The target is a NIPSNAP family containing protein from Flavobacteriaceae.

Target sequence: MKLLLALLLLSIGSVLHAQSDEKISSMDFVKILDGNIEEARYYYQNNWRVLRKIAREKGYIHSYEVLERSAADSGQYDLVLITTYANRAQFEKREDHFQEIIKERGGLKLLNDKEPAEFRETLYSEDLQHWE

Starting binder sequence: MTDEEVFERIIEKYRKVMRKFARRLGMDPEEAADRAEEKLRALYEKEEGDVEAFSVVADMLFDRAWLAAQRTARREGLKAGGEELMRVLESGN

Co-folded model of the target and the binder:
Amino acid sequence: MKLLLALLLLSIGSVLHAQSDEKISSMDFVKILDGNIEEARYYYQNNWRVLRKIAREKGYIHSYEVLERSAADSGQYDLVLITTYANRAQFEKREDHFQEIIKERGGLKLLNDKEPAEFRETLYSEDLQHWE
Amino acid sequence: MTDEEVFERIIEKYRKVMRKFARRLGMDPEEAADRAEEKLRALYEKEEGDVEAFSVVADMLFDRAWLAAQRTARREGLKAGGEELMRVLESGN
Repeated sequence: MKLLLALLLLSIGSVLHAQSDEKISSMDFVKILDGNIEEARYYYQNNWRVLRKIAREKGYIHSYEVLERSAADSGQYDLVLITTYANRAQFEKREDHFQEIIKERGGLKLLNDKEPAEFRETLYSEDLQHWE
Repeated sequence: MTDEEVFERIIEKYRKVMRKFARRLGMDPEEAADRAEEKLRALYEKEEGDVEAFSVVADMLFDRAWLAAQRTARREGLKAGGEELMRVLESGN
């Protein structure tokens, strides 16, 4: 009897987590070009991450992450950039929110005279629903 | 270096990038680079010669245009990808 009730409660919990999937994550898969690892890391650290830190502080996004693939094998991408929006409203306003932040912050911070298109390429982007 | 000199150097780098994208998509590299330069000069004028603001907008626009072009090329072929590249770039969206 208690085991059957516990199994039922686990099922209910799974449904509740599915209903909380208002969170949306944008995932960008990035290739670093021509061995320009330092240029790419500096660019994402000092631009992408800074904008997301400000966005989170303003309540425009829930969270963000930059993940780097292990260099142990050759893959199609080197970095994964994740921006998680708390709900549909944050997601739908994301362009306006980031335009505001960019106008306040100023220009790109670059390690040297290479432009971003010379050292990185965004290969693939997805908008994903959360199960939790 | 003056803002105008920086801007002209940025233009030459984006022309080089556009030639690369165009070759990958089977487009005329110089025609694509010329169209990209025309758009970049319009953006610089819109930003009232603010090279810092221009640099941010150009970076975001080219990243978006290339991503859209790749998606379309995989789905519909290289010609469609090249058309999408120019559509997104020239619309400024």

Every structure and effect on binding described here is computed rather than measured.

## Round 1

Is the binder replacement Leu67→His expected to raise or lower affinity? It is expected to lower it sharply.

Leu67, on the binder's third helix, rests against the target's strand residues Thr122, Tyr124 and Ser125. With histidine, the binder has no reliable placement, which suggests that this patch prefers a more hydrophobic partner. The starting design remains the running best.

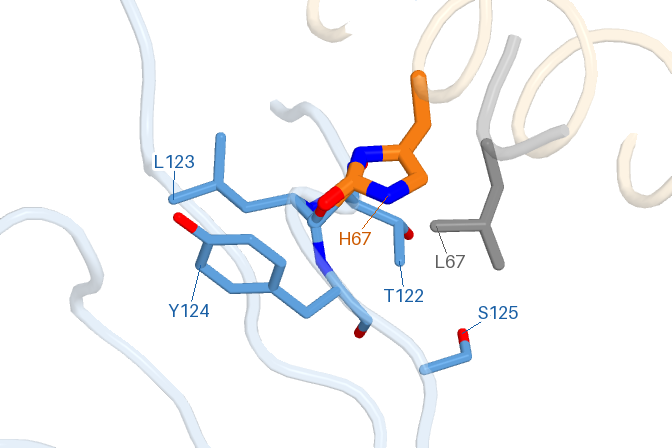
Leu67→His beside target Thr122, Tyr124 and Ser125, with the old side chain in gray, the new one in orange and target residues in blue. Here and below, any dashes link polar atoms that lie close in one sampled model; the text follows the consensus of the predictions, so the two can differ.

## Round 2

Is Asp63→Pro harmful or helpful? Very harmful, according to the prediction.

Asp63, in helix 3, lies against target Arg120 and hydrogen-bonds to target Thr122. Proline cannot make that side-chain bond and tends to distort helices. Either effect could explain why the variant cannot be docked with confidence.

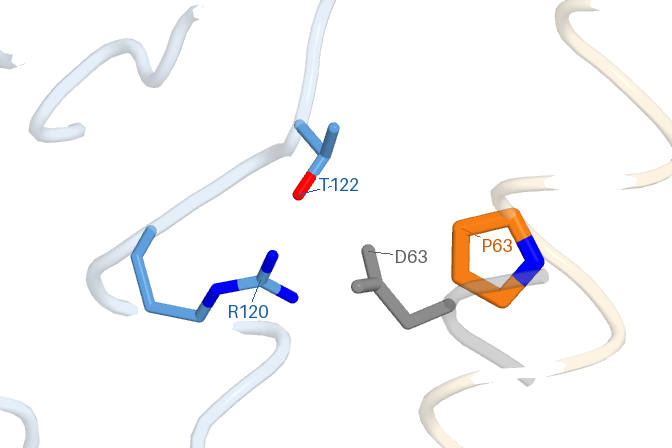
Asp63→Pro with target Arg120 and Thr122.

## Round 3

Does Glu52→Thr/Gln70→Asn/Arg74→Ile tend to improve or spoil binding? It is predicted to spoil it badly.

Along helix 3, Glu52 meets target Gly107, Gln70 hydrogen-bonds to the backbone of target Thr122, and Arg74 grazes target Leu123 and Tyr124. The variant's placement is uncertain. The shorter asparagine may fail to reach the strand, but no single replacement can be blamed.

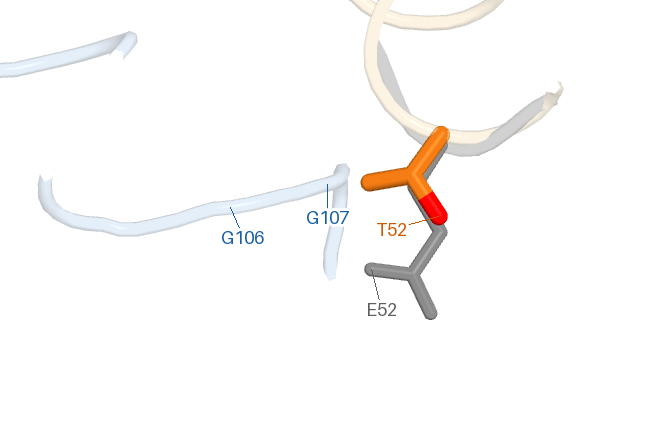
Glu52→Thr, laid onto the earlier design's pose, near target Gly106 and Gly107.

## Round 4

What is the binding consequence of Leu67→Phe? Predicted binding is essentially unaltered.

Phenylalanine keeps leucine's contacts with target Thr122 and Tyr124 and trades Ser125 for Leu123, while binder Gln70 loses its hydrogen bond to the target backbone. Set beside round 1, this suggests that a ring fits here if it is hydrophobic. The running best keeps leucine.

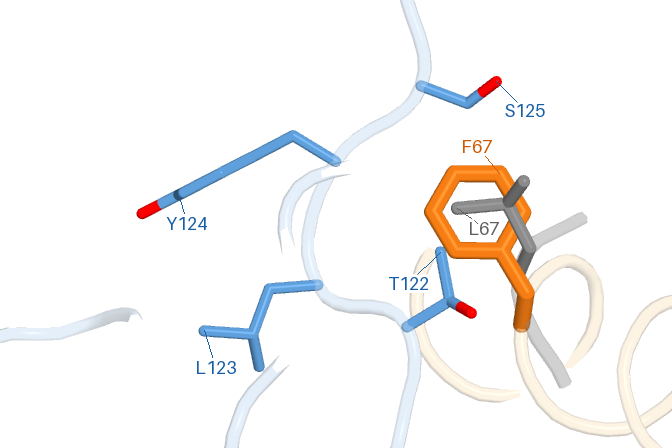
Leu67→Phe with target Thr122, Leu123, Tyr124 and Ser125.

## Round 5

How does Lys13→Leu/Arg24→Met/Glu52→Tyr look for binding? Poor; modelled binding deteriorates.

In helix 1, Lys13 hydrogen-bonds to the backbone of target Asp113 and lies against target Glu115, while Arg24 forms a salt bridge with target Glu121. Binder Glu52 adjoins target Gly107. No dependable complex emerges for the variant, plausibly because it removes positive charges facing an acidic surface, though the tyrosine may contribute.

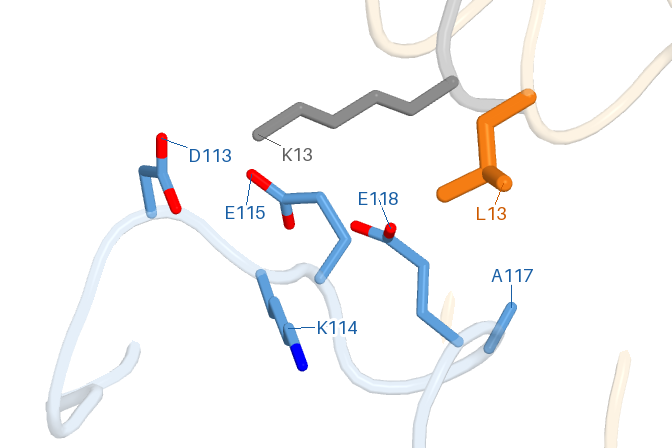
Lys13→Leu near target Asp113, Glu115 and Glu118.

## Round 6

Is Asp59→Glu/Leu67→Gly expected to enhance or reduce affinity? It is expected to reduce it greatly.

Asp59, in helix 3, hydrogen-bonds to target Tyr43, pairs with target Arg120 and nestles against target Leu108 and Pro116. Glutamate lengthens this side chain, while glycine removes Leu67's cover of the target strand and may loosen the helix. The resulting complex is too uncertain to separate these effects.

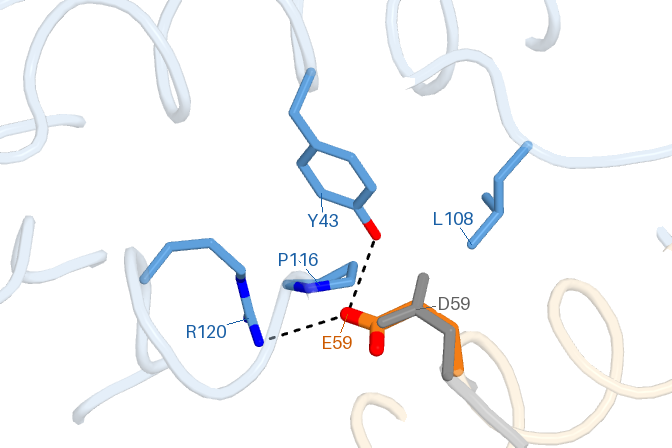
Asp59→Glu among target Tyr43, Leu108, Pro116 and Arg120.

## Round 7

Is Glu52→Leu harmful or helpful? Harmful, the prediction suggests.

Glutamate contacts Gly107 in a target loop, and leucine reaches both it and Gly106. The contacts alone do not explain the decline. Perhaps glycines, with exposed backbone and no side chains, make a poor seat for a hydrophobic group.

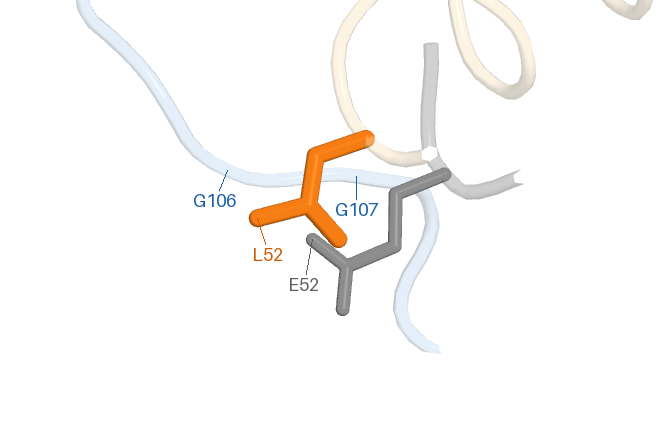
Glu52→Leu beside target Gly106 and Gly107.

## Round 8

Could you say whether Ser55→Met tends to improve or spoil binding? It is predicted to improve it greatly, and the variant becomes the running best.

In helix 3, serine only brushes target Leu108. Methionine extends to target Leu110 and Glu115 as well, though all these contacts are light. Elsewhere, binder Ile10 meets target Glu115 and binder Lys13 gains a salt bridge with target Glu118, while binder Glu52 and Val56 ease away from target Gly107 and Ile102, respectively. A longer nonpolar side chain may suit the leucine-bearing loop and help settle helix 1 against the target.

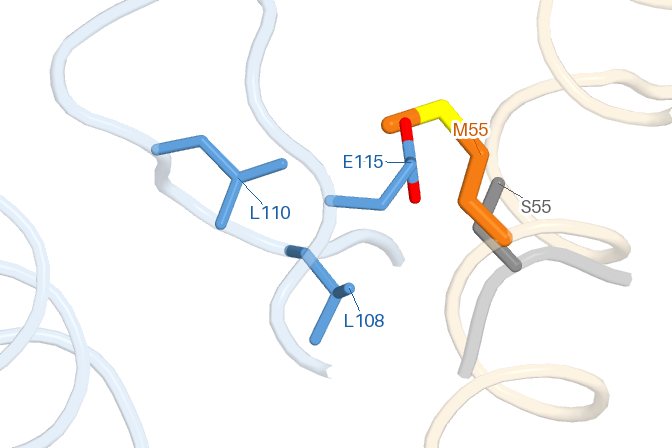
Ser55→Met with target Leu108, Leu110 and Glu115.

## Round 9

How would you summarise the effect of Tyr14→Ser/Arg74→Pro/Asn93→Asp? Predicted binding is much reduced relative to the Met55 design.

Tyr14, in helix 1, leans on target Glu115, and binder Arg74 skims target Leu123 and Tyr124. Asn93, at the binder's end, has no lasting contact. The variant lacks a convincing placement; losing the aromatic ring and putting proline in helix 3 are both plausible causes.

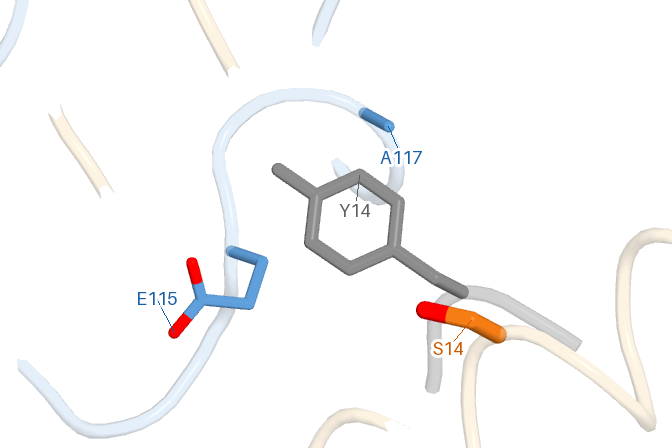
Tyr14→Ser, overlaid on the earlier design's pose, with target Glu115 and Ala117.

## Round 10

How does Val56→Ala look for binding? Very poor; computed binding falls steeply.

Valine, in helix 3, sits snugly against target Gly107 and Leu108, whereas alanine only grazes target Ile102, Gly106 and Leu108. Binder Met60 picks up target Gln99, but binder Ile10 and Asp63 lose their packing against target Glu115 and Arg120, respectively. Valine's bulk seems to help seat the wider interface.

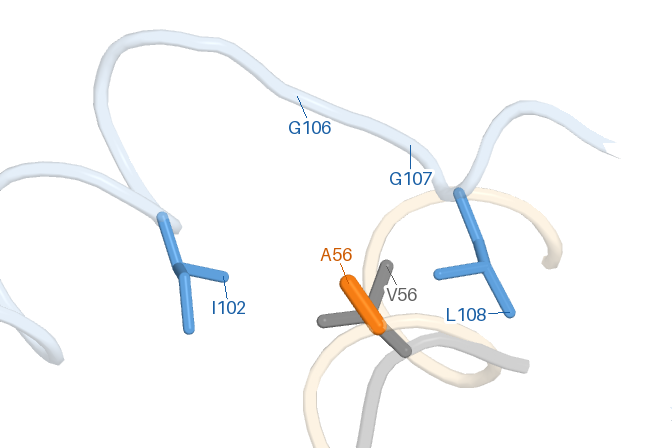
Val56→Ala with target Ile102, Gly106, Gly107 and Leu108.

## Round 11

Is Arg9→Asn/Asp59→Ser/Arg64→Ile expected to strengthen or weaken affinity? It is expected to weaken it severely.

Binder Arg9 and Asp59 form salt bridges with target Asp113 and Arg120, respectively, while binder Arg64 has no consistent partner on the target. Neutral replacements cannot keep those charge pairs, which may be why the variant has no trustworthy binding arrangement. Their individual shares are unknown.

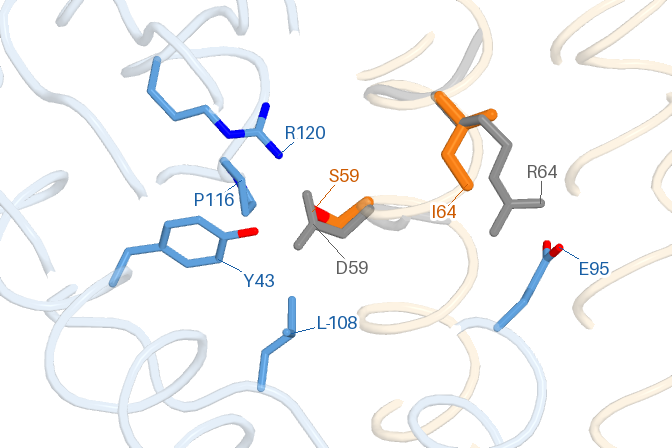
Asp59→Ser/Arg64→Ile, laid onto the earlier design's pose, with target Tyr43, Glu95, Leu108, Pro116 and Arg120.

## Round 12

Is Val57→Ile harmful or helpful? Strongly harmful, as modelled.

Neither side chain maintains contact with the target from this spot in helix 3, yet binder Asp63 loses its packing against target Arg120. The contacts do little to explain so large an effect. The extra bulk might disturb how the binder's own helices fit together.

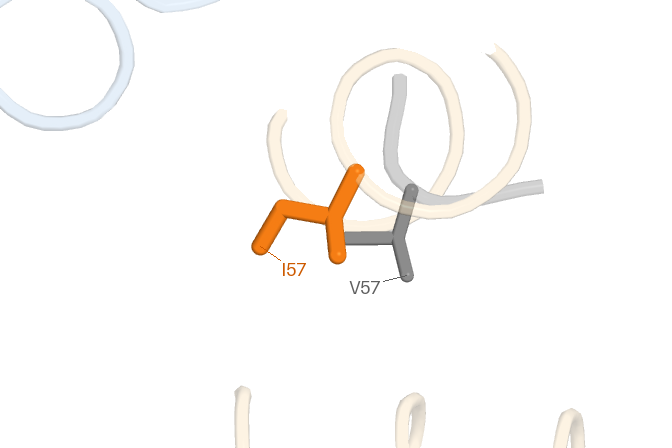
Val57→Ile, with no target residue close enough to be drawn.

## Round 13

Does Lys20→Glu/Asp63→Tyr/Leu67→Ser tend to improve or spoil binding? In the prediction, it spoils it badly.

Lys20, in helix 1, lightly touches target Leu33 and Ala117. Binder Asp63 bonds with target Arg120 and Thr122, and binder Leu67 covers target Thr122 and Tyr124. The variant cannot be placed reliably. Rounds 1 and 2 make positions 67 and 63 likely contributors, although the charge reversal at position 20 could also matter.

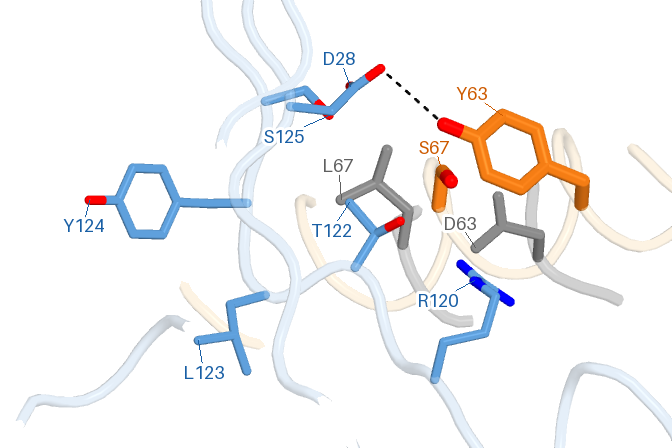
Asp63→Tyr/Leu67→Ser near target Asp28, Arg120, Thr122 and Tyr124.

## Round 14

What does Arg71→Glu/Arg74→Glu/Met86→Ile mean for binding? A large predicted reduction.

In helix 3, Arg71 hydrogen-bonds to the backbone of target Ser125, and Arg74 brushes target Leu123 and Tyr124. Neither glutamate keeps those contacts, and position 86, in helix 4, stays out of the interface. Swapping positive charges for negative ones may be unfavorable near this fairly acidic target, but the replacements are not tested separately.

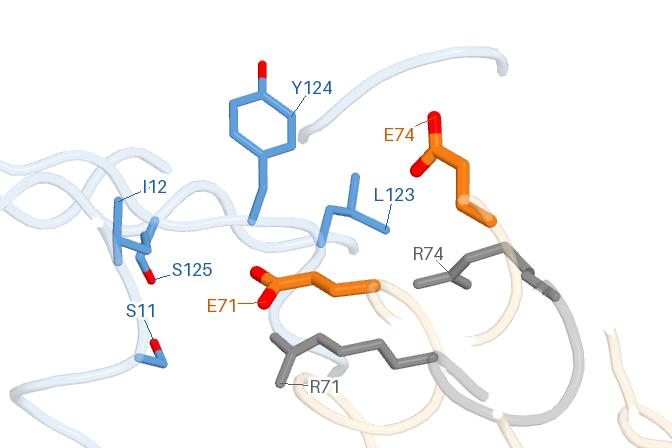
Arg71→Glu/Arg74→Glu with target Ser11, Ile12, Leu123, Tyr124 and Ser125.

## Round 15

How does Lys13→Tyr/Arg71→Leu look for binding? Very poor; predicted binding deteriorates sharply.

In the running best, Lys13 forms salt bridges with target Asp113 and Glu118 and hydrogen-bonds to the former's backbone. Tyrosine lacks its charge, and leucine cannot reproduce Arg71's bond to target Ser125. The variant's position is unresolved, but the result is consistent with the acidic patch favoring lysine.

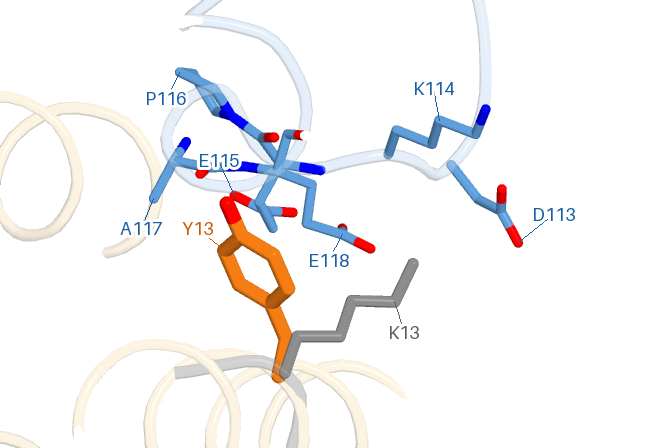
Lys13→Tyr, superimposed on the earlier design's pose, near target Asp113, Glu115 and Glu118.

## Round 16

Is Arg64→Lys/Arg71→Thr/Glu90→Asp expected to enhance or reduce affinity? It is expected to enhance it, and all three replacements join Met55 in the running best.

Binder positions 64 and 90 have no persistent target contact before or after. Threonine gives up Arg71's bond to target Ser125, while binder Arg74 gains a hydrogen bond to the backbone of target Leu123. Arg71 is therefore dispensable in this setting. The shifted hold on the strand may explain the gain, though no one replacement can be credited.

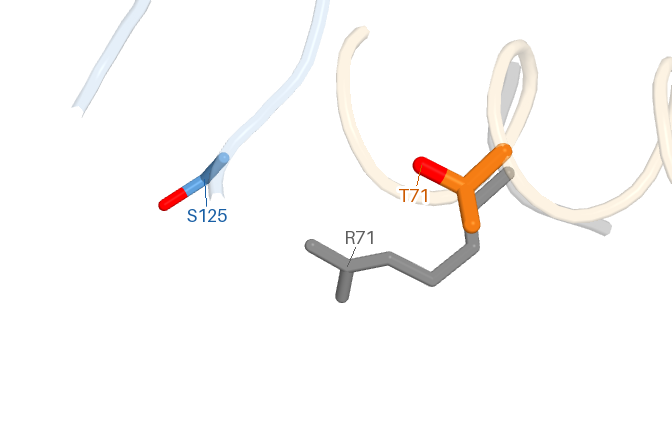
Arg71→Thr with target Ser125.

## Round 17

Is Phe21→Arg/Glu52→Asp harmful or helpful? Helpful, by the prediction, and both replacements are carried forward.

Phe21, in helix 1, has no regular target contact, whereas arginine lightly reaches target Ala117, Arg120 and Glu121. Asp52 grazes target Gly107, as glutamate does. Binder Val17 now meets target Glu118, and binder Asp63 adds a hydrogen bond to the backbone of target Thr122. Positive charge near target Glu121 may help, but so may the shorter acid at position 52.

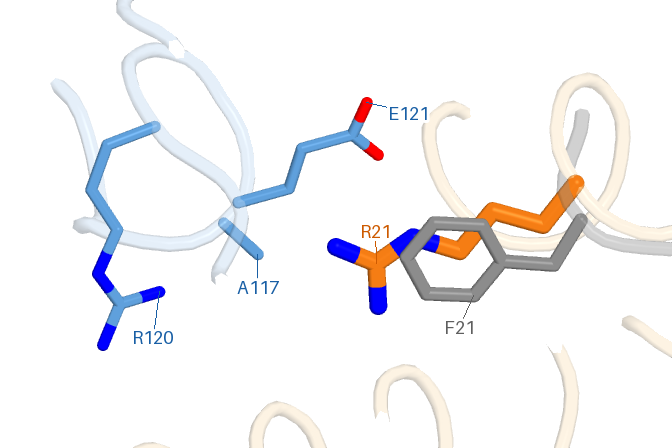
Phe21→Arg beside target Ala117, Arg120 and Glu121.

## Round 18

Would Lys13→His/Asp59→Arg tend to improve or spoil binding? It is predicted to spoil it severely.

Binder Lys13 pairs with target Glu118, and binder Asp59 bonds with target Tyr43 and Arg120. Histidine is mostly neutral, while arginine would put a bulky positive group opposite target Arg120. Lost charge complementarity is a likely reason that no credible complex appears.

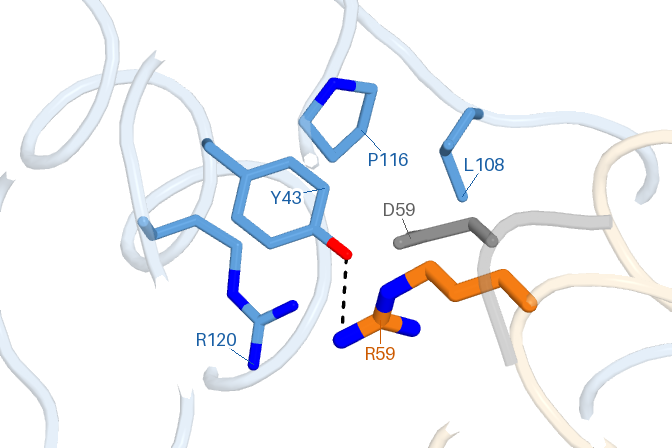
Asp59→Arg among target Tyr43, Leu108, Pro116 and Arg120.

## Round 19

What is the binding consequence of Arg21→Lys/Asp59→Glu? Computed binding is reduced, so the running best stands.

Lysine turns arginine's light contact with target Glu121 into a salt bridge, and Glu59 retains aspartate's contacts with target Tyr43, Leu108, Pro116 and Arg120. Binder Tyr14 also gains target Ala117. However, binder Asp63 loses its packing against target Arg120 and its bond to the backbone of target Thr122. The longer acid may displace helix 3, although its effect cannot be separated from the lysine's.

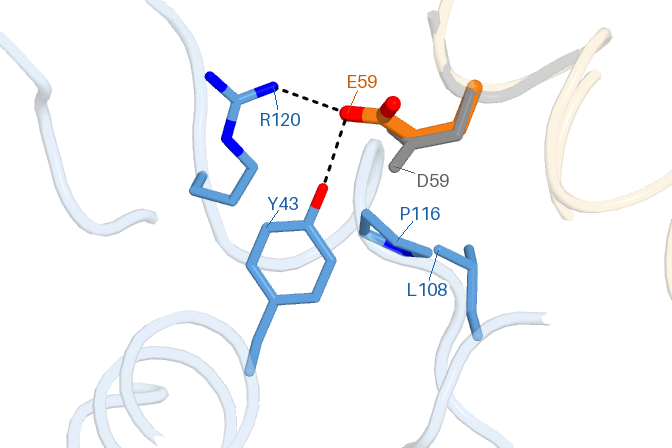
Asp59→Glu with target Tyr43, Leu108, Pro116 and Arg120.

## What the predictions favor

The overall best is the design from round 17, which is predicted to bind far better than the start, with a confidently modelled interface. It carries Phe21→Arg/Glu52→Asp/Ser55→Met/Arg64→Lys/Arg71→Thr/Glu90→Asp.

Final binder sequence: MTDEEVFERIIEKYRKVMRKRARRLGMDPEEAADRAEEKLRALYEKEEGDVDAFMVVADMLFDKAWLAAQTTARREGLKAGGEELMRVLDSGN

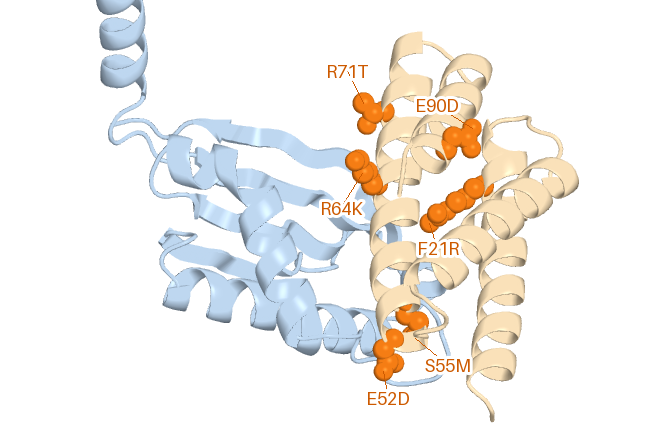
The whole final complex, with the target in pale blue, the binder in pale orange and side chains that differ from the start as orange spheres.

On binder helix 3, the predictions favor short acidic side chains in the middle of the interface: Asp59 for target Tyr43 and Arg120, and Asp63 for target Arg120 and Thr122. Hydrophobic residues flank them. Met55, Val56 and Met60 face the target's Ile102 to Leu110 stretch, with Met55 the only replacement predicted to help on its own. At binder position 67, leucine or phenylalanine suits the target strand. Nearby, binder Trp66 engages target Glu121, while binder Gln70 and Arg74 supply hydrogen bonds to the strand's backbone.

On helix 1, they favor positive charges facing the target's acids. Binder Arg9, Lys13, Lys20 and Arg24 pair with target Asp113, Glu118, Asp34 and Glu121, respectively, with binder Ile10, Tyr14 and Val17 providing packing between them. Support for these charges comes from contacts and combined replacements only.

Single replacements in the binder argue against leucine at 52, shrinking Val56, enlarging Val57, proline at 63 and histidine at 67. Combined replacements add caution about removing helix 1's positive charges, putting a small residue at 67, or changing Asp59, even to glutamate.